The target is a DUF4375 domain-containing protein from Capnocytophaga.

Target sequence: MRTILLLLLIILHTQIQAQTTRIENDLFAKVVTKFKKDKESFGEFKYLGLCHCISSVLENEEDLFFAEYIDYYNSCSALTRLLNKEVLKNTFAIYESKLKDLKNNTEKLNQCFLLYNQRKLKQCYIQTISDQNNYIEDKEIQLFMEDYLNLGRVDIYRFIEGKKPLEVRK

Starting minibinder: LNFDKSPLKGLFDEEIENKLKSLLQRVFKEAKKIIKEGDEESKKNAKKGFKILYKTISALMKGFGYELDDIFSDFFDD

Folding the sequences together gives this model.
Amino acid sequence: MRTILLLLLIILHTQIQAQTTRIENDLFAKVVTKFKKDKESFGEFKYLGLCHCISSVLENEEDLFFAEYIDYYNSCSALTRLLNKEVLKNTFAIYESKLKDLKNNTEKLNQCFLLYNQRKLKQCYIQTISDQNNYIEDKEIQLFMEDYLNLGRVDIYRFIEGKKPLEVRK
Amino acid sequence: LNFDKSPLKGLFDEEIENKLKSLLQRVFKEAKKIIKEGDEESKKNAKKGFKILYKTISALMKGFGYELDDIFSDFFDD
Repeated sequence: MRTILLLLLIILHTQIQAQTTRIENDLFAKVVTKFKKDKESFGEFKYLGLCHCISSVLENEEDLFFAEYIDYYNSCSALTRLLNKEVLKNTFAIYESKLKDLKNNTEKLNQCFLLYNQRKLKQCYIQTISDQNNYIEDKEIQLFMEDYLNLGRVDIYRFIEGKKPLEVRK
Repeated sequence: LNFDKSPLKGLFDEEIENKLKSLLQRVFKEAKKIIKEGDEESKKNAKKGFKILYKTISALMKGFGYELDDIFSDFFDD
């Protein structure tokens, strides 16, 4: 009895997770293709990386919070509305290993500015936006993806005022 | 940009303004050292990086009716 119940709970848990992470393949492929060409989205990705790096140097959670406020203010941004914020923060954590041997804030910030301008950030961006596991687990994720494909951004009205159908904009 | 319908309109206040100004001042202090003492690559990258940070925060603050101090303007003069 107890063993069977545990197996049923595991099966139920697994099915719930599968339902919450599913995105249709054709829709996702279109979103990734659009992100690859989206210079504003890539610019935002670099900016968030710079803010994360600066916040780690200054050891100030409020400074990172201000970067998130700026991002939330631009809530029409597809990158920050579609992708998981913790994944974006973790993507930039690899730069922390390059900071640990530097002894003062000037050298650490210099490294942040250097990293912001590196070409390898494009490869990191493409890897990040190409992985379905990096996207939010919102039941309405596919609706937000359609907004991005049609409008170039996620409509702030839908985000704030709930789940009204959006008119397609050309 | 139209901030009247922003979800942040009621949340942006003097405390947040002061924190953003403090952030910029702390970064500016270090960026000036890099520009004065760094190699040419470091100087170039510090100018680009601080410019993006300043412009982004300045646009946000201006949208809520706040202006940044002019102390940063010399940094961008050619």

Nothing here was measured, and every structure and outcome is a computed prediction.

The first variant changes the binder's Arg26 to Tyr, Val27 to Leu and Leu53 to Ile. Arg26 rests on the target's Leu58 and hydrogen-bonds to its backbone, Val27 only grazes the target, and Leu53 sits against its Tyr47 and Ile54. Predicted affinity roughly equals that of the starting design, which remains the reference. Tyr26 bonds to the target's Asn105 instead, Leu27 reaches its Ile54 and Leu109, and Ile53 adds its Leu50. Binder Ile16 leaves target Tyr69, so gains and losses may cancel.

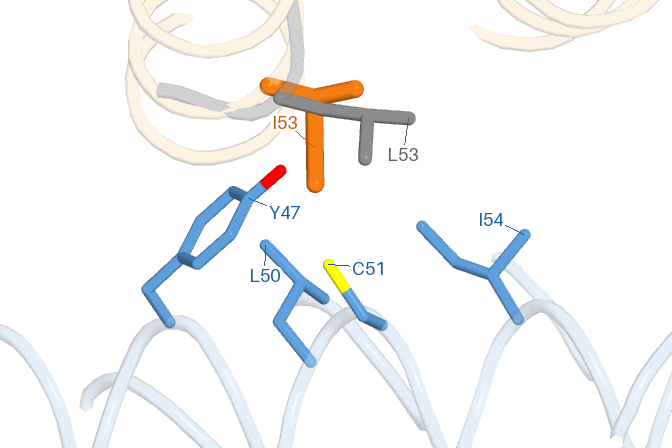
Binder Leu53 to Ile near target Tyr47, Leu50 and Ile54, with the old side chain gray, the new one orange and target residues blue. The close-ups each come from a single predicted structure, whose polar contacts are dashed; only those that persist from model to model count as bonds in the text.

Next come Glu30 to Thr, Gly49 to Trp and Leu53 to Met. Glu30 hydrogen-bonds to the target's Thr106, Gly49 skims its Leu50 and Phe113, and Leu53 meets its Tyr47 and Ile54. The model estimates that binding diminishes sharply. No reliable pose emerges. Tryptophan may not fit where glycine was, though any of the three could be responsible.

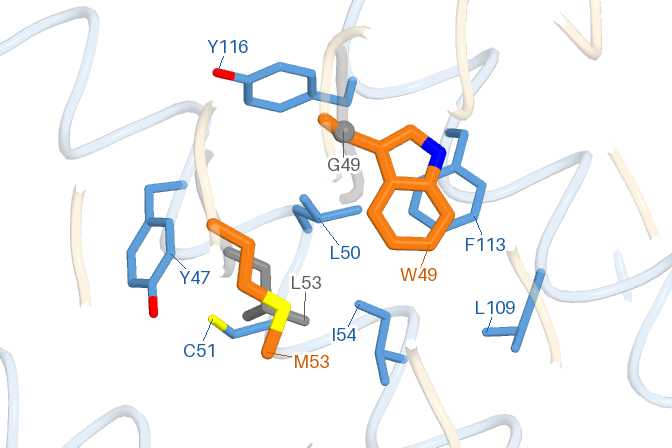
Binder Leu53 to Met and Gly49 to Trp, laid onto the earlier pose, near target Tyr47, Leu50, Ile54 and Phe113.

Ile34 to Met replaces a first-helix residue nestled against the target's Thr106, Asn110 and Phe113. Under this replacement, predicted affinity moves far downward. The binder can no longer be placed with confidence, suggesting that this spot needs isoleucine's compact, branched shape and suits a longer, flexible chain poorly.

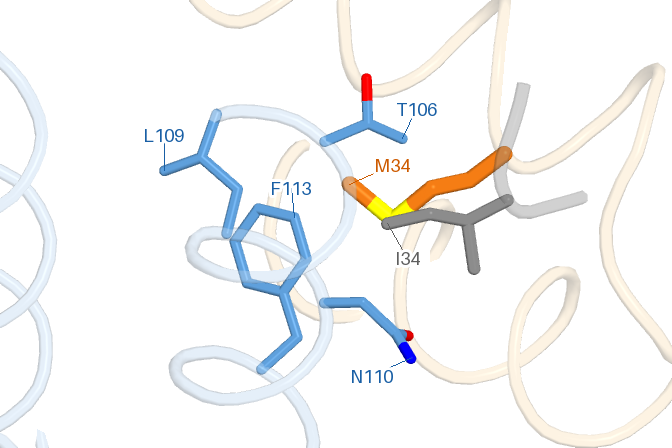
Binder Ile34 to Met beside target Thr106, Leu109, Asn110 and Phe113.

Ser42 to Asp alters a second-helix residue that hydrogen-bonds to the target's Asn110. The computed affinity trails that of the reference. Asp42 keeps the bond, but the binder shifts, losing contact with the target's Phe66 and Leu114. A larger, charged group may be harder to accommodate here than a hydroxyl.

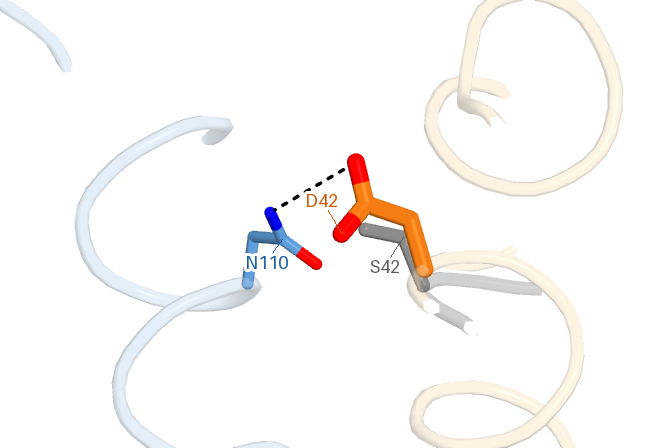
Binder Ser42 to Asp beside target Asn110.

Leu23 to Ile reshapes a first-helix side chain that only brushes the target's Ile54, Leu58 and Asp63. The model estimates essentially no change in binding. Ile23 finds the target's Phe65, while contacts with its Tyr69 and Phe66 disappear elsewhere, which looks like an even trade.

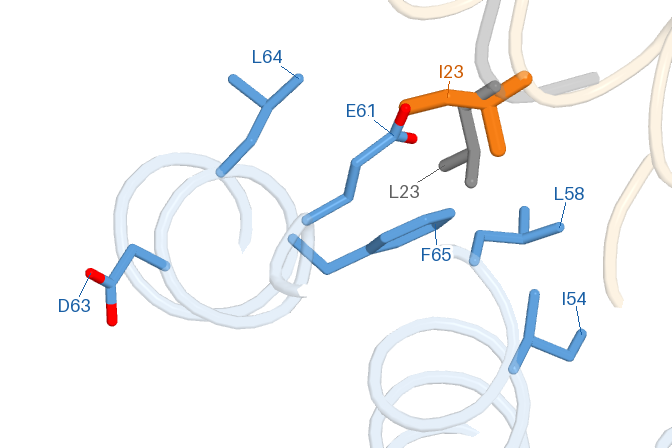
Binder Leu23 to Ile near target Ile54, Leu58, Asp63 and Phe65.

Another variant combines Arg26 to Tyr, Phe50 to Met and Ile57 to Leu. Arg26 holds the target's Leu58 backbone, while Phe50 lightly touches its Phe113, and Ile57 its Tyr47 and Ile70. Predicted affinity moves downward. Met50 settles on the target's Phe113 and Leu57 stays marginal, but Tyr26 makes no hydrogen bond, and binder Asn45 now reaches target Asn117 through a backbone bond in place of the original one. Poorer polar pairing could be the cost, though no replacement is isolated.

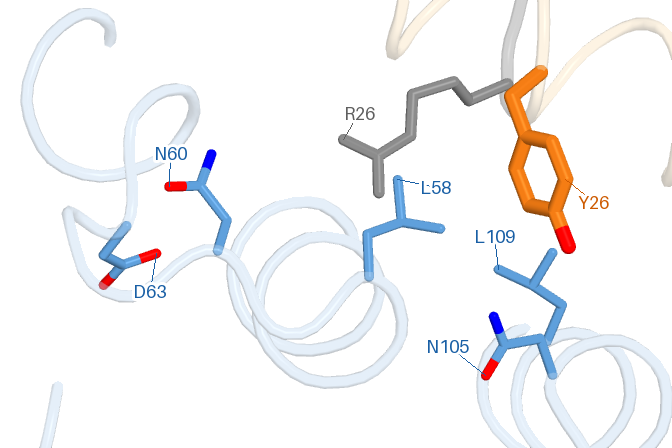
Binder Arg26 to Tyr near target Leu58, Asn105 and Leu109.

Leu20 to Val, Ser42 to Gly and Phe50 to Met are tried together. Leu20 lies on the target's Phe66, Ser42 bonds to its Asn110, and Phe50 grazes its Phe113. The expected affinity trails the reference by a wide margin. Val20 keeps its partner and Met50 packs more closely, but Gly42 loses the hydrogen bond. Glycine also tends to destabilize helices, making it a plausible but unproven culprit.

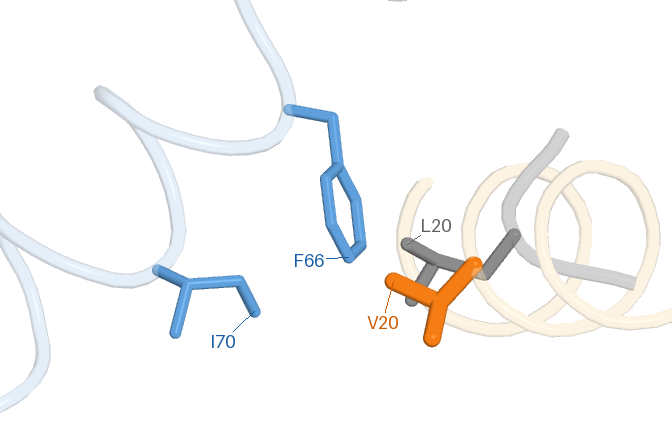
Binder Leu20 to Val beside target Phe66 and Ile70.

The next replacements are Leu1 to Met, Leu11 to Lys and Ile52 to Val. In the binder's opening loop, Leu1 has no stable partner and Leu11 skims the target's Tyr69, while second-helix Ile52 rests on its Tyr47. The model estimates that binding improves, so this variant becomes the reference, with all three carried forward. Met1 stays free, Lys11 lies against the target's Tyr72, and Val52 touches both its Tyr47 and Tyr116. The smaller valine may let the helix seat better, but the credit cannot be divided.

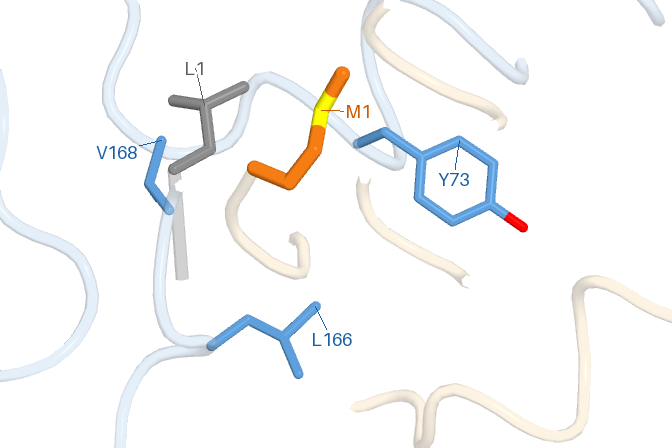
Binder Leu1 to Met, with the old binder laid onto the new pose, near target Tyr73, Leu166 and Val168.

On this background come Asn2 to Asp, Arg26 to Lys and Ile34 to Ala. Asn2 has no lasting contact, Arg26 now forms a salt bridge with the target's Glu59, and Ile34 covers its Asn110 and Phe113. Predicted affinity moves steeply downward. There is no dependable pose to inspect. Since methionine alone at position 34 had the same effect, losing the isoleucine is the leading suspect.

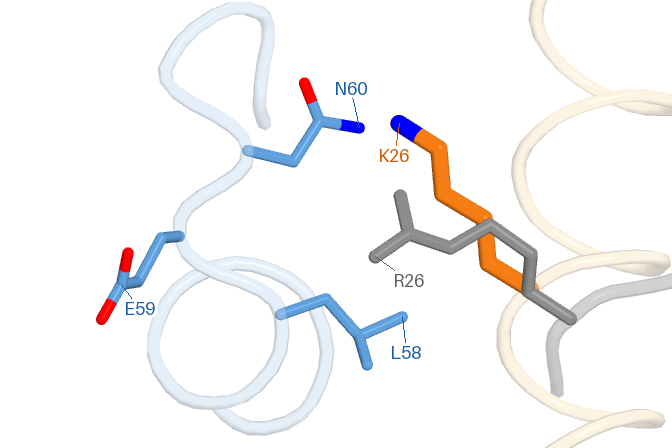
Binder Arg26 to Lys near target Leu58, Glu59 and Asn60.

Leu23 to Phe enlarges a residue that now sits against the target's Leu58 and Phe66. Computed affinity about equals that of the reference, which stays. Phe23 contacts the target's Ile54 instead, and the binder's loop gives up some tyrosine packing. Together with the isoleucine result, this suggests that position 23 accepts several hydrophobic shapes.

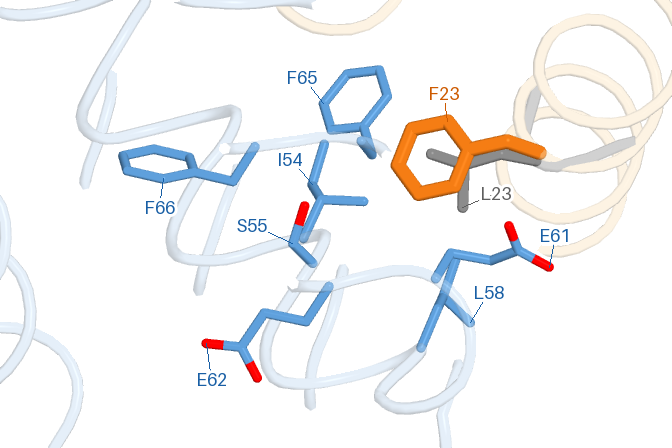
Binder Leu23 to Phe near target Ile54, Leu58, Phe65 and Phe66.

Met1 to Leu, Ile16 to Ala and Leu53 to Phe follow. Met1 is unengaged, Ile16 touches the target's Phe65 and Tyr69, and Leu53 its Tyr47 and Phe66. The model estimates weaker binding. Leu1 picks up the target's Tyr73, but Ala16 hardly reaches the surface, and Phe53 moves to the target's Cys51 and Ile54. Both Phe53 and Val52 are now off target Tyr47, which may contribute.

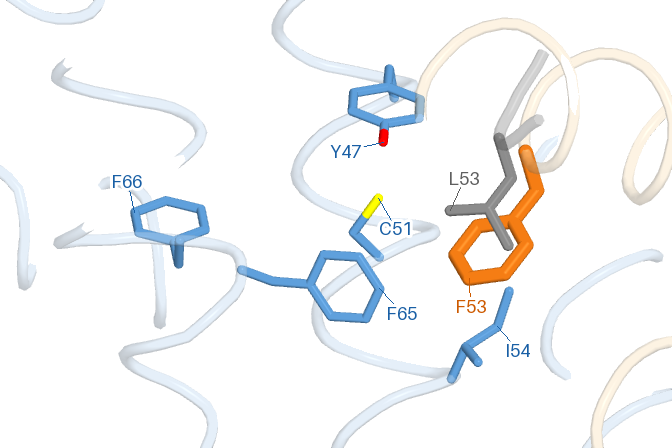
Binder Leu53 to Phe among target Tyr47, Cys51, Ile54, Phe65 and Phe66.

Leu53 to Phe is then tried alone, again replacing the leucine that meets the target's Tyr47 and Phe66. Predicted affinity moves downward. The ring touches the target's Cys51, Ile54 and Phe66 but misses its Tyr47, and the binder's loop loses contacts with target Tyr72 and Tyr73. Phenylalanine seems too bulky here, and could account for the previous variant's decline.

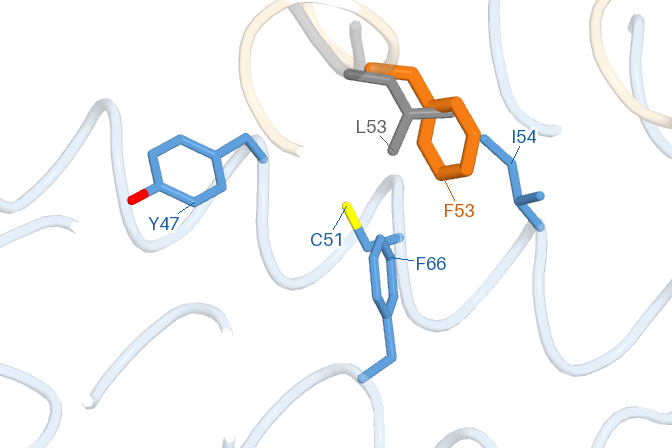
Binder Leu53 to Phe among target Tyr47, Cys51, Ile54 and Phe66.

Lys11 to Asp reverses the charge of a loop residue lying on the target's Tyr72. The expected affinity roughly matches the reference, so lysine stays. Asp11 only brushes the target's Tyr72 and Tyr73, implying that neither the lysine's charge nor its packing matters much.

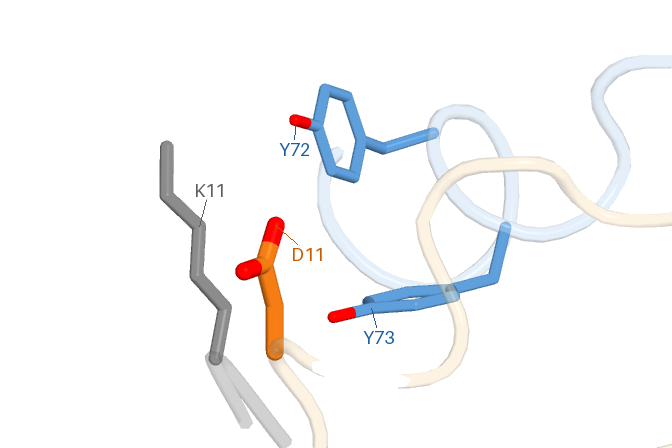
Binder Lys11 to Asp near target Tyr72 and Tyr73.

Asn45 to Asp changes a second-helix residue that sits against the target's Phe113 and Leu114 and hydrogen-bonds to its Asn117. The model estimates that binding diminishes. Asp45 retains all these contacts, so they do not explain the drop. One possibility is the cost of partly burying a charge beside hydrophobic side chains.

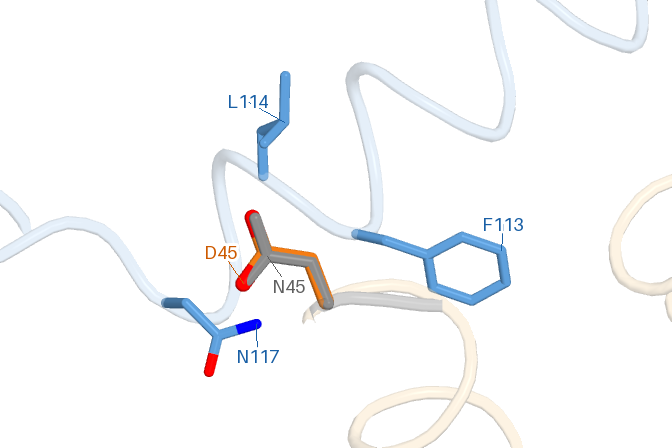
Binder Asn45 to Asp beside target Phe113, Leu114 and Asn117.

Ile16 to Lys puts a charge in the first helix, where isoleucine touches the target's Phe65 and Tyr69. Predicted affinity moves upward, and this variant becomes the reference. Lys16 forms a salt bridge with the target's Glu68. As the pose shifts, binder Lys19 pairs with target Glu62, and binder Leu24 reaches target Phe65. Matching this acidic edge with positive charge probably drives the gain.

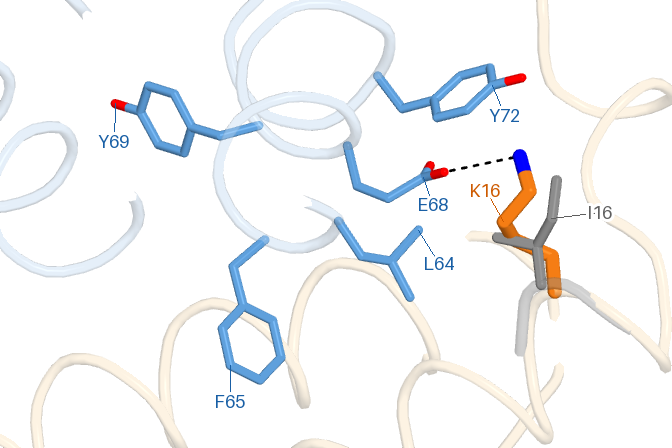
Binder Ile16 to Lys near target Phe65, Glu68 and Tyr69.

That design is the best overall and is predicted to bind better than the start. It carries Leu1 to Met, Leu11 to Lys, Ile16 to Lys and Ile52 to Val.

Final sequence: MNFDKSPLKGKFDEEKENKLKSLLQRVFKEAKKIIKEGDEESKKNAKKGFKVLYKTISALMKGFGYELDDIFSDFFDD

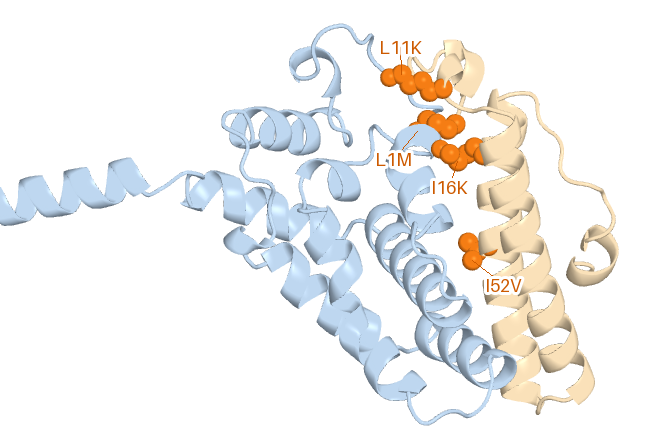
The final complex, with the target pale blue, the binder pale orange and side chains that differ from the start as orange spheres.

For this target, the predictions favor a hydrophobic center flanked by well-matched polar groups. The binder's Leu20, Leu23, Leu24, Leu53 and Ile57 gather around the target's Phe65, Val52 meets its Tyr47 and Tyr116, and Phe3, Leu8 and Phe12 cover its Tyr72. Position 34 is best left as isoleucine against the target's Asn110 and Phe113, and position 53 as a medium aliphatic residue, while positions 11 and 23 are more forgiving.

Around that center, the predictions favor lysine at 16 facing the target's Glu68, and neutral hydrogen-bonding groups at Ser42 and Asn45 for its Asn110 and Asn117. Lys19, Arg26 and Glu30 add polar links to the target's Glu62, Leu58 backbone and Thr106, though none was changed alone. The replacements to avoid are methionine at 34, aspartate at 42 or 45, and phenylalanine at 53. Alanine at 34, glycine at 42 and tryptophan at 49 are also suspect, but were seen only in combinations.